# A nanobody against a phage integrase

A phenylalanine sits between a proline and a lysine in a loop of our target, a phage integrase from Actinobacillus minor, possibly just one domain of it. What should a nanobody offer this ring and its surroundings?

Target sequence: MKIKNAKPKAKDYSLFDGYNLHLLIKPNNSKLWKFIYQSPETGKRIKLSLGKYPFKTLTEAREEARNYYKLLSDGICPKTHLE

Starting nanobody: QVQLQESGGGLVQAGGSLTLSCAVSGLTSSTYDIGWFRQAPGKEREFVAAIRWLGGSTYYTDSVKGRFTISRDNAKNTVFLQMNSLKPEDTAVYYCAAIRLGYGDSDDYEDLFNYWGQGTQVTVSS

Predicted structure:
């Protein structure tokens, strides 16, 4: 994923990096890390805000996403685990 | 519960420097970002700077980059905003704020901040 080449557009859009990790890019060029998944508890789509790029780097966001992805593979909802 | 108390505001001449402090209490995890916002009279509150509570990574809005430095002292549970080369347009009430990461789903980072101090006035005279 080449974040520094990602330009803002008229509407929000996202870049997908695998392991349910997305980078939301807003028209004002703000970039926010998202972890998006279906809850194993409720079946509903959950979207977690993990922090702001480049304040949180790609390496850091990947590490967090892989940890949450592991929880999901074990049947654990990341949002509930954080609470 | 996270609580935030700002101090260090005041009157300063343009070109001068000022340090703001934010005493932080009630932190129970490593997942918080602490930041500074400011609100000038008649304007919307705007993001200034943030620091990750652990690891110490920092982020600045463009208008203060190179002039302001955010830092922390873990021993005193305090976050600082060092403001150098102050301009009259930096005049505002400055708020310390915090966000617990992984909480909330707003698509705007600045809207995720949900703990706020009462603010401290900074006035920069020309």
């Amino acid at each position: 994923m080449k974040i520094k080449n990602a330009k803002p557009k008229a509407k929000d859009y996202s870049l997908f990096d695998g392991y349910n990790l997305h980078l939301l890019i807003k028209p004002n060029n703000s970039k926010l890390w998202k972890f998006i998944y279906q809850s194993p508890e409720t079946g509903k789509r959950i979207k977690l805000s993990l922090g702001k790029y480049p304040f949180k780097t790609l390496t850091e966001a990947r590490e967090e996403a892989r940890n949450y992805y592991k929880l999901l593979s074990d049947g654990i909802c990341p949002k509930t685990h954080l609470e | 519960q996270v609580q935030l108390q700002e101090s260090g505001g005041g009157l300063v001449q343009a070109g001068g420097s000022l340090t703001l402090s934010c005493a932080v209490s009630g932190l129970t995890s490593s997942t918080y970002d602490i930041g500074w916002f400011r609100q000038a009279p008649g304007k919307e509150r705007e993001f200034v700077a943030a620091i990750r509570w652990l690891g110490g990574s920092t982020y600045y809005t463009d208008s203060v980059k190179g002039r302001f430095t955010i830092s922390r002292d873990n021993a005193k549970n305090t976050v600082f905003l060092q403001m150098n080369s102050l301009k009259p347009e930096d005049t505002a009430v400055y708020y310390c704020a915090a966000i617990r990461l992984g909480y909330g789903d707003s698509d705007d980072y600045e809207d995720l901040f949900n703990y706020w101090g009462q603010g401290t006035q900074v006035t920069v005279s020309s």

Every structure and outcome here is computed, and none has been measured. Numbering runs sequentially along each chain, without an antibody scheme. Mutations are always in the binder, and each candidate is compared with the template, the best design so far. The starting nanobody has no reliable modelled placement on the target.

## CDR2 and CDR3

What do Thr58Ile and Tyr59Lys in CDR2 do alongside Asp105Ala and Tyr109Gly in CDR3? The candidate underperforms in silico. Neither design docks convincingly, so contacts cannot say why, and the template stays.

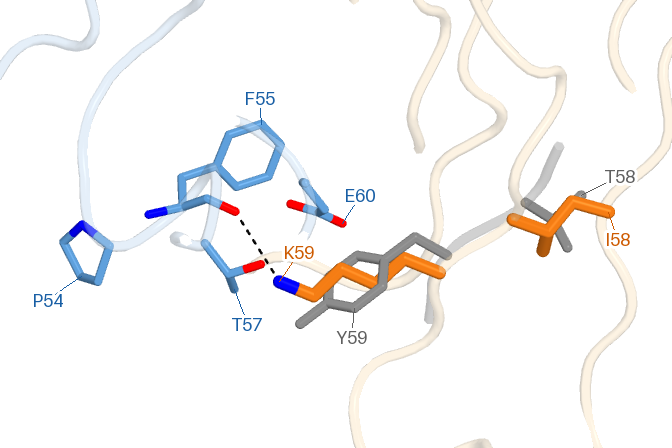
Tyr59Lys and Thr58Ile near target Pro54, Phe55 and Glu60, with the old binder laid onto the new pose, old side chains gray, new ones orange and target residues blue. Each close-up shows one of several predicted models, with close polar atoms joined by dashes; the text counts only contacts that most of the models share.

What about Ser57Asn, Tyr59Ile, Gly104Asp and Asp105Glu? This set is predicted to be strongly beneficial and becomes the template. A defined interface appears. Asn57 and Ile59 rest against the target's Phe55, and Asn57 hydrogen-bonds to its backbone. Asp104 pairs backbone to backbone with target Ser49, while Glu105 lies along the target strand from Ile46 to Leu48 and forms a salt bridge with Lys79. The four mutations share the credit.

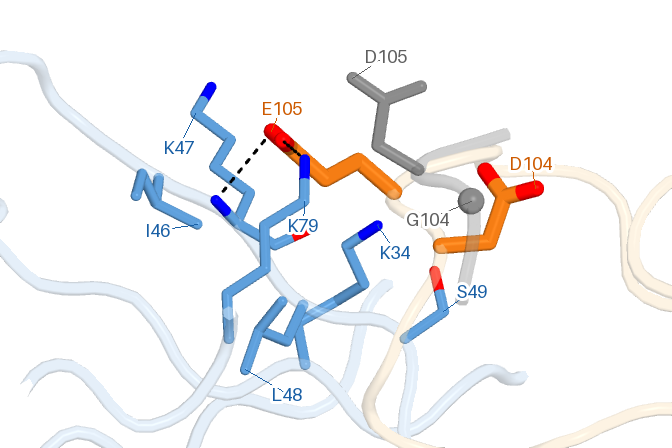
Asp105Glu and Gly104Asp with target Lys34, Ile46 to Ser49, and Lys79.

How do Arg52Lys, Leu101Ile, Gly102Phe and Tyr109Ala fare? The candidate is far less likely to bind, by the model, and loses its defined placement. In the template, Arg52 pairs with target Glu60, Leu101 lies against Leu50 and Gly51, Gly102 bonds to the Ser49 backbone, and Tyr109 covers Leu32, Lys52 and Phe55. Removing one ring and adding another at a close backbone contact could both be costly.

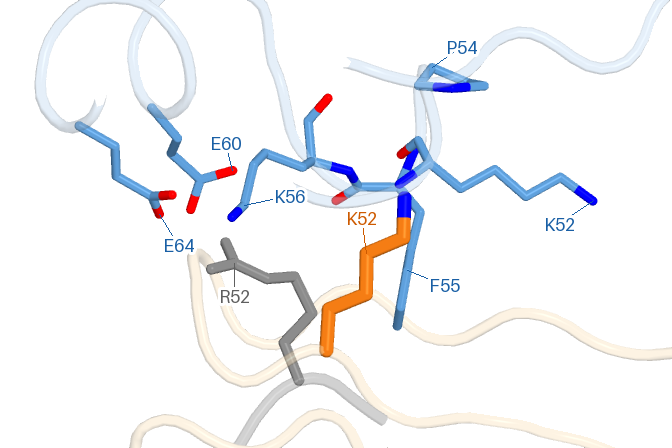
Arg52Lys, laid onto the earlier pose, near target Phe55, Lys56 and Glu60.

## CDR1 and the start of CDR3

What follows from Tyr32Asn, Leu101Thr and Tyr109Phe? The candidate outperforms in silico and is carried forward. Position 32 has no lasting target contact either way. Thr101 only grazes the target, and Phe109 keeps target Lys52 and Phe55 but leaves Leu32. Gly102 also loses its bond to target Ser49, so the contacts do not explain the gain.

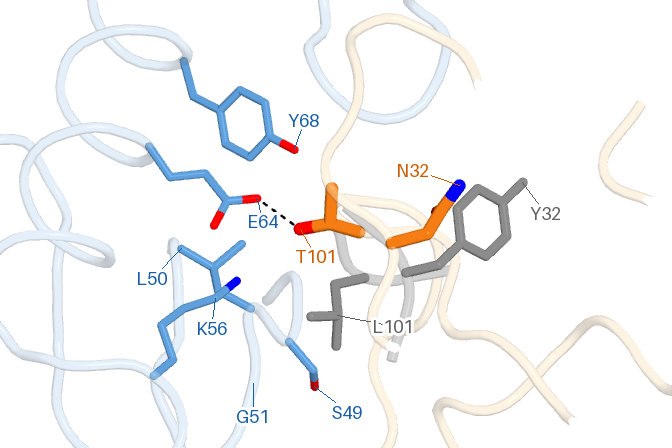
Leu101Thr and Tyr32Asn with target Leu50, Lys56, Glu64 and Tyr68.

And Ile99Thr alone? It is predicted to be highly beneficial, giving a new template. Neither side chain holds a contact with the target, but binder Thr31 now meets the helical Glu64. The smaller, polar residue may act indirectly, by changing how the binder's loops settle.

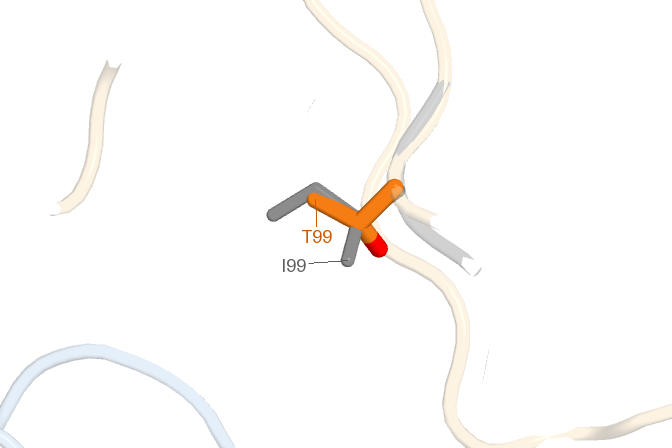
Ile99Thr, with no target residue close enough to draw.

What happens with Thr31Ser, Asp33Glu and Leu54Trp? They underperform badly in silico and are dropped. Ser31, a methyl group smaller, loses target Glu64. Glu33 still meets Phe55, while Trp54 gives up a slight touch on Glu60. CDR3 also loses its bonds to target Tyr68 and Lys26, suggesting that the disturbance spreads between loops.

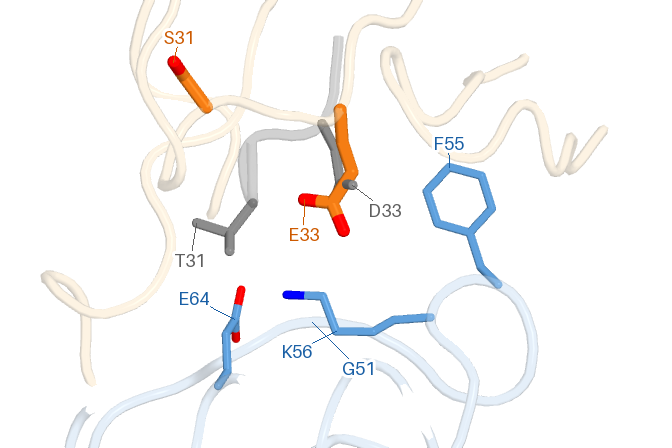
Asp33Glu and Thr31Ser near target Phe55, Lys56 and Glu64.

How does the model treat Thr31Lys, Thr58Met, Arg100Tyr and Tyr103Trp? It finds the candidate much less likely to bind and cannot place it reliably. Thr31 sat against target Glu64, whereas the other three only brushed the surface. A lysine near Glu64 looks attractive on paper, but any benefit is lost in this mostly bulkier set.

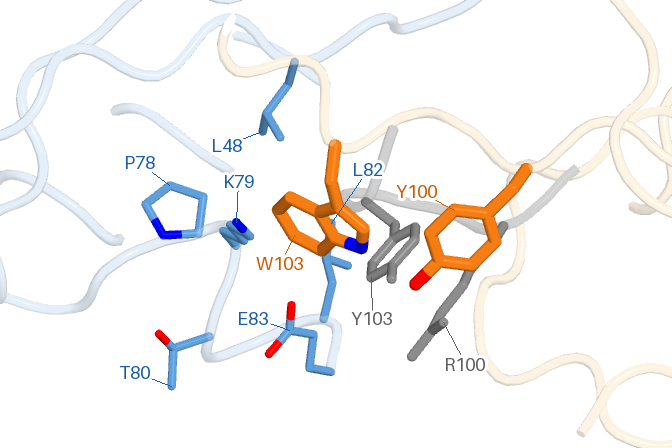
Tyr103Trp and Arg100Tyr near target Leu48, Lys79 and Glu83.

## The Phe55 loop and the Ile46 to Ser49 strand

What comes of Asp33Arg, Arg52Gly, Ile59Thr and Glu105Asp? They are predicted to be severely deleterious, with no dependable docking. The first three alter side chains surrounding target Phe55, Gly52 cannot make the salt bridge to Glu60, and Asp105 has less reach along the strand. Both patches change at once, so the cause stays open.

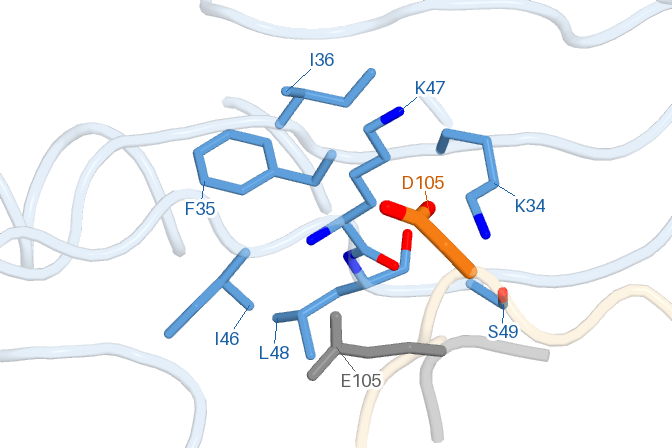
Glu105Asp, laid onto the earlier pose, beside target Lys34 and Ile46 to Ser49.

What of Asp33Leu, Arg52Met, Thr58Ile and Leu112Thr? This candidate falls far below the template in silico, and its placement becomes uncertain. Greasier side chains might seem to suit target Phe55, but methionine cannot replace the charge pairing of Arg52 with Glu60. Leu112, which leaned on target Ser49, also shrinks.

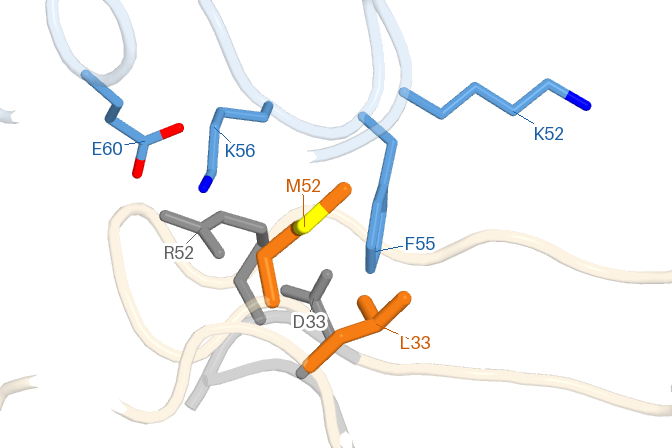
Arg52Met and Asp33Leu, laid onto the earlier pose, near target Phe55, Lys56 and Glu60.

What does Glu105Asp do by itself? By the model, it makes binding far less likely. Glutamate spanned target Ile46, Lys47 and Leu48, hydrogen-bonded to Lys34, Ser49 and the Lys47 backbone, and paired with Lys79. Aspartate forms a salt bridge with Lys34 instead and, along that strand, touches only Lys47. The charge is the same, so the extra methylene of glutamate probably supplies essential reach. The template keeps Glu105.

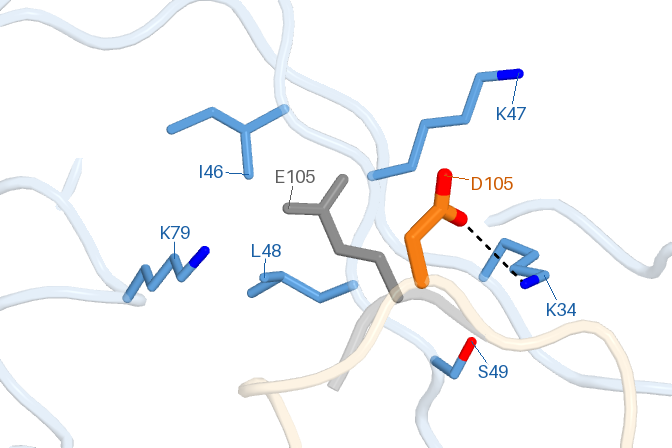
Glu105Asp with target Lys34, Ile46 to Ser49, and Lys79.

Where do Ile59Tyr, Tyr103Leu, Glu105Ser and Phe109Leu lead? To a large predicted loss and no settled complex. Serine has neither the length nor the charge to pair with target Lys79. Ile59 and Phe109, which both lay against target Lys52 and Phe55, change shape too, while Tyr103 had only a marginal contact to lose.

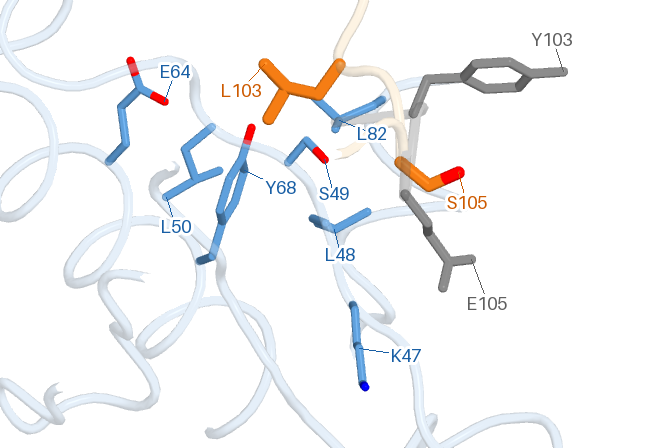
Glu105Ser and Tyr103Leu near target Lys47, Leu48, Ser49 and Tyr68.

And if Asn57Tyr, Glu105Asp and Phe109Trp come together? The combination is predicted to be strongly deleterious, and the model cannot position it with confidence. Tyr57 removes the amide that suited the backbone of target Phe55, and Trp109 needs more room beside that ring. Since Glu105Asp is costly alone, we cannot judge the two aromatics separately.

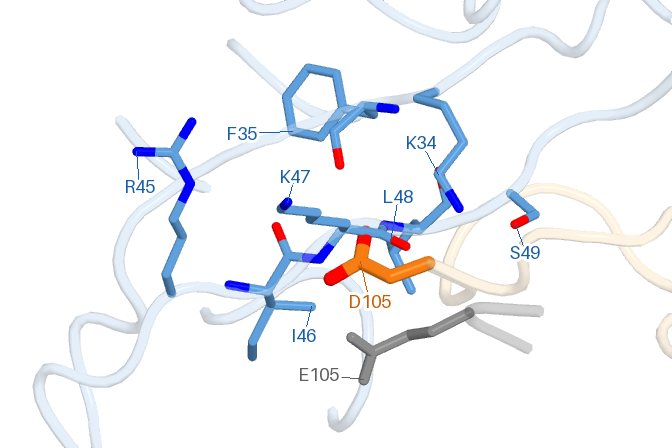
Glu105Asp, laid onto the earlier pose, near target Lys34 and Arg45 to Ser49.

What is the effect of Ala50Leu? This single mutation underperforms heavily in silico and leaves no trustworthy placement. The methyl group of Ala50 already touches target Phe55, so leucine probably fills space that the ring needs.

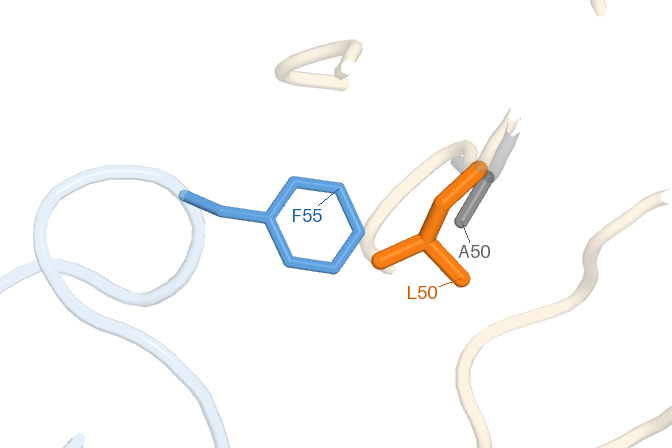
Ala50Leu, laid onto the earlier pose, beside target Phe55.

## CDR3 and the lysines around it

How do Thr58Tyr, Arg100Ser and Asp108Ser compare? They are far less likely to bind than the template, by the model. Position 58 still only skims target Phe55, Ser100 loses a faint touch on Glu83, and Ser108 trades the salt bridge with Lys26 for a brush against Leu32. CDR3 backbone bonds to target Lys34, Ser49 and Tyr68 also go, and new contacts from Asn57 and Thr101 apparently do not compensate.

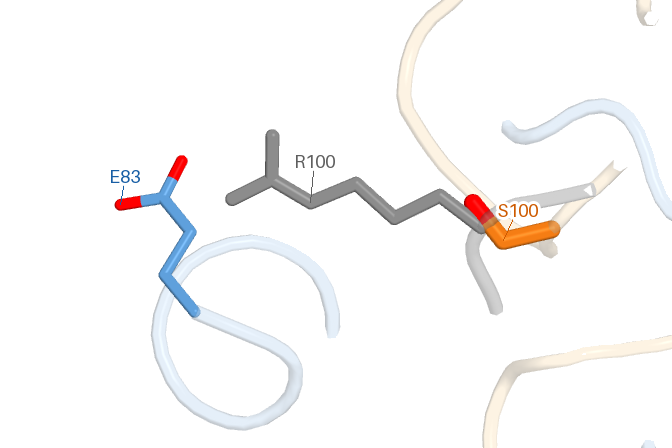
Arg100Ser near target Glu83.

What about Arg52Ser, Ile59Leu and Thr101Ser? The predicted effect is sharply deleterious. Ser101 gains hydrogen bonds to target Lys56, Glu64 and the Leu50 backbone. However, Ser52 and Leu59, while still touching Phe55, lose the Glu60 salt bridge and the Lys52 contact respectively. New hydrogen bonds in one place do not guarantee a better interface.

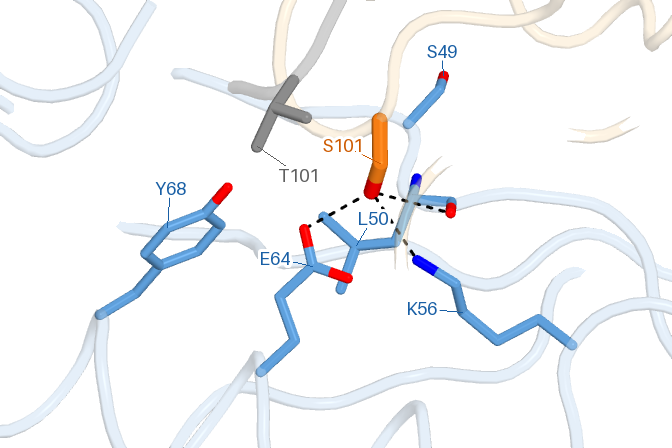
Thr101Ser with target Leu50, Lys56, Glu64 and Tyr68.

What do Asp33Gly, Gly55Met, Asp108Asn and Phe109Ile bring? The candidate ranks far lower in silico, without a credible docked structure. Gly33 and Ile109 remove a side chain and a ring that met target Phe55, Met55 adds bulk near Glu60, and Asn108 lacks the charge that paired with Lys26. Any of these could contribute.

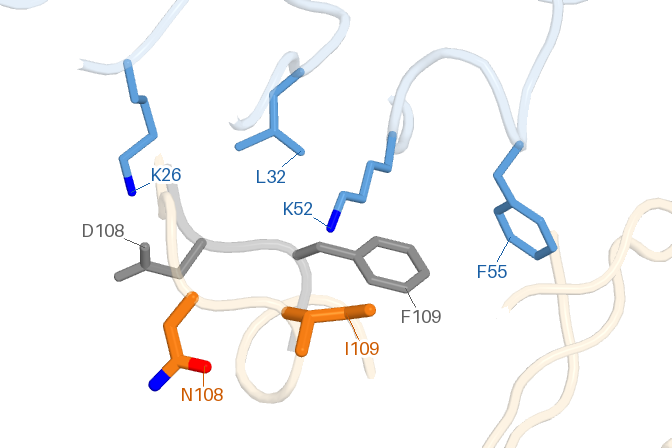
Phe109Ile and Asp108Asn, laid onto the earlier pose, near target Lys26, Leu32, Lys52 and Phe55.

## The whole interface

The best design carries Tyr32Asn, Ser57Asn, Tyr59Ile, Ile99Thr, Leu101Thr, Gly104Asp, Asp105Glu and Tyr109Phe. It far outperforms the start in silico, with a confidently predicted interface.

Final sequence: QVQLQESGGGLVQAGGSLTLSCAVSGLTSSTNDIGWFRQAPGKEREFVAAIRWLGGNTIYTDSVKGRFTISRDNAKNTVFLQMNSLKPEDTAVYYCAATRTGYDESDDFEDLFNYWGQGTQVTVSS

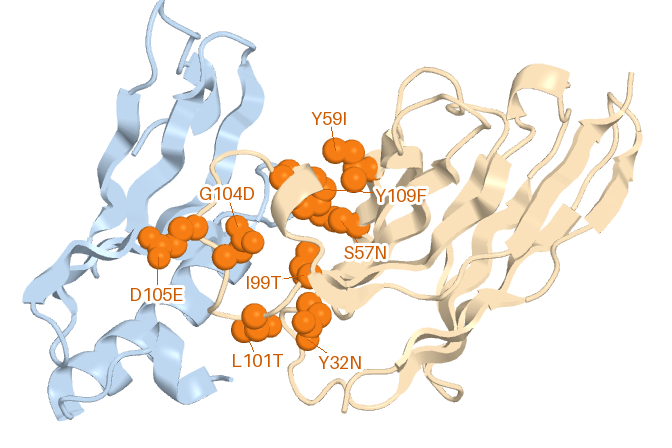
The final complex, with the target pale blue, the binder pale orange and side chains that differ from the start as orange spheres.

So what does this target want? The predictions favor a close-fitting cradle for its Phe55, built from binder Asp33, a small Ala50, Arg52, Asn57, Ile59 and an aromatic Phe109. Arg52 also pairs with target Glu60, and Asn57 bonds to the loop's backbone.

They also favor an acidic CDR3 whose backbone bonds to target Ser49 and Tyr68. Binder Glu105 reaches target Lys79, Asp107 pairs with Lys34, and Asp108 with Lys26. Away from the contacts, threonine is preferred to isoleucine at binder position 99.

The clearest things to avoid, each tested alone, are bulk at position 50 and a shorter acid at 105. Replacing Arg52, neutralizing Asp108 or removing the ring at 109 also accompanies large predicted losses, though only in combination with other mutations.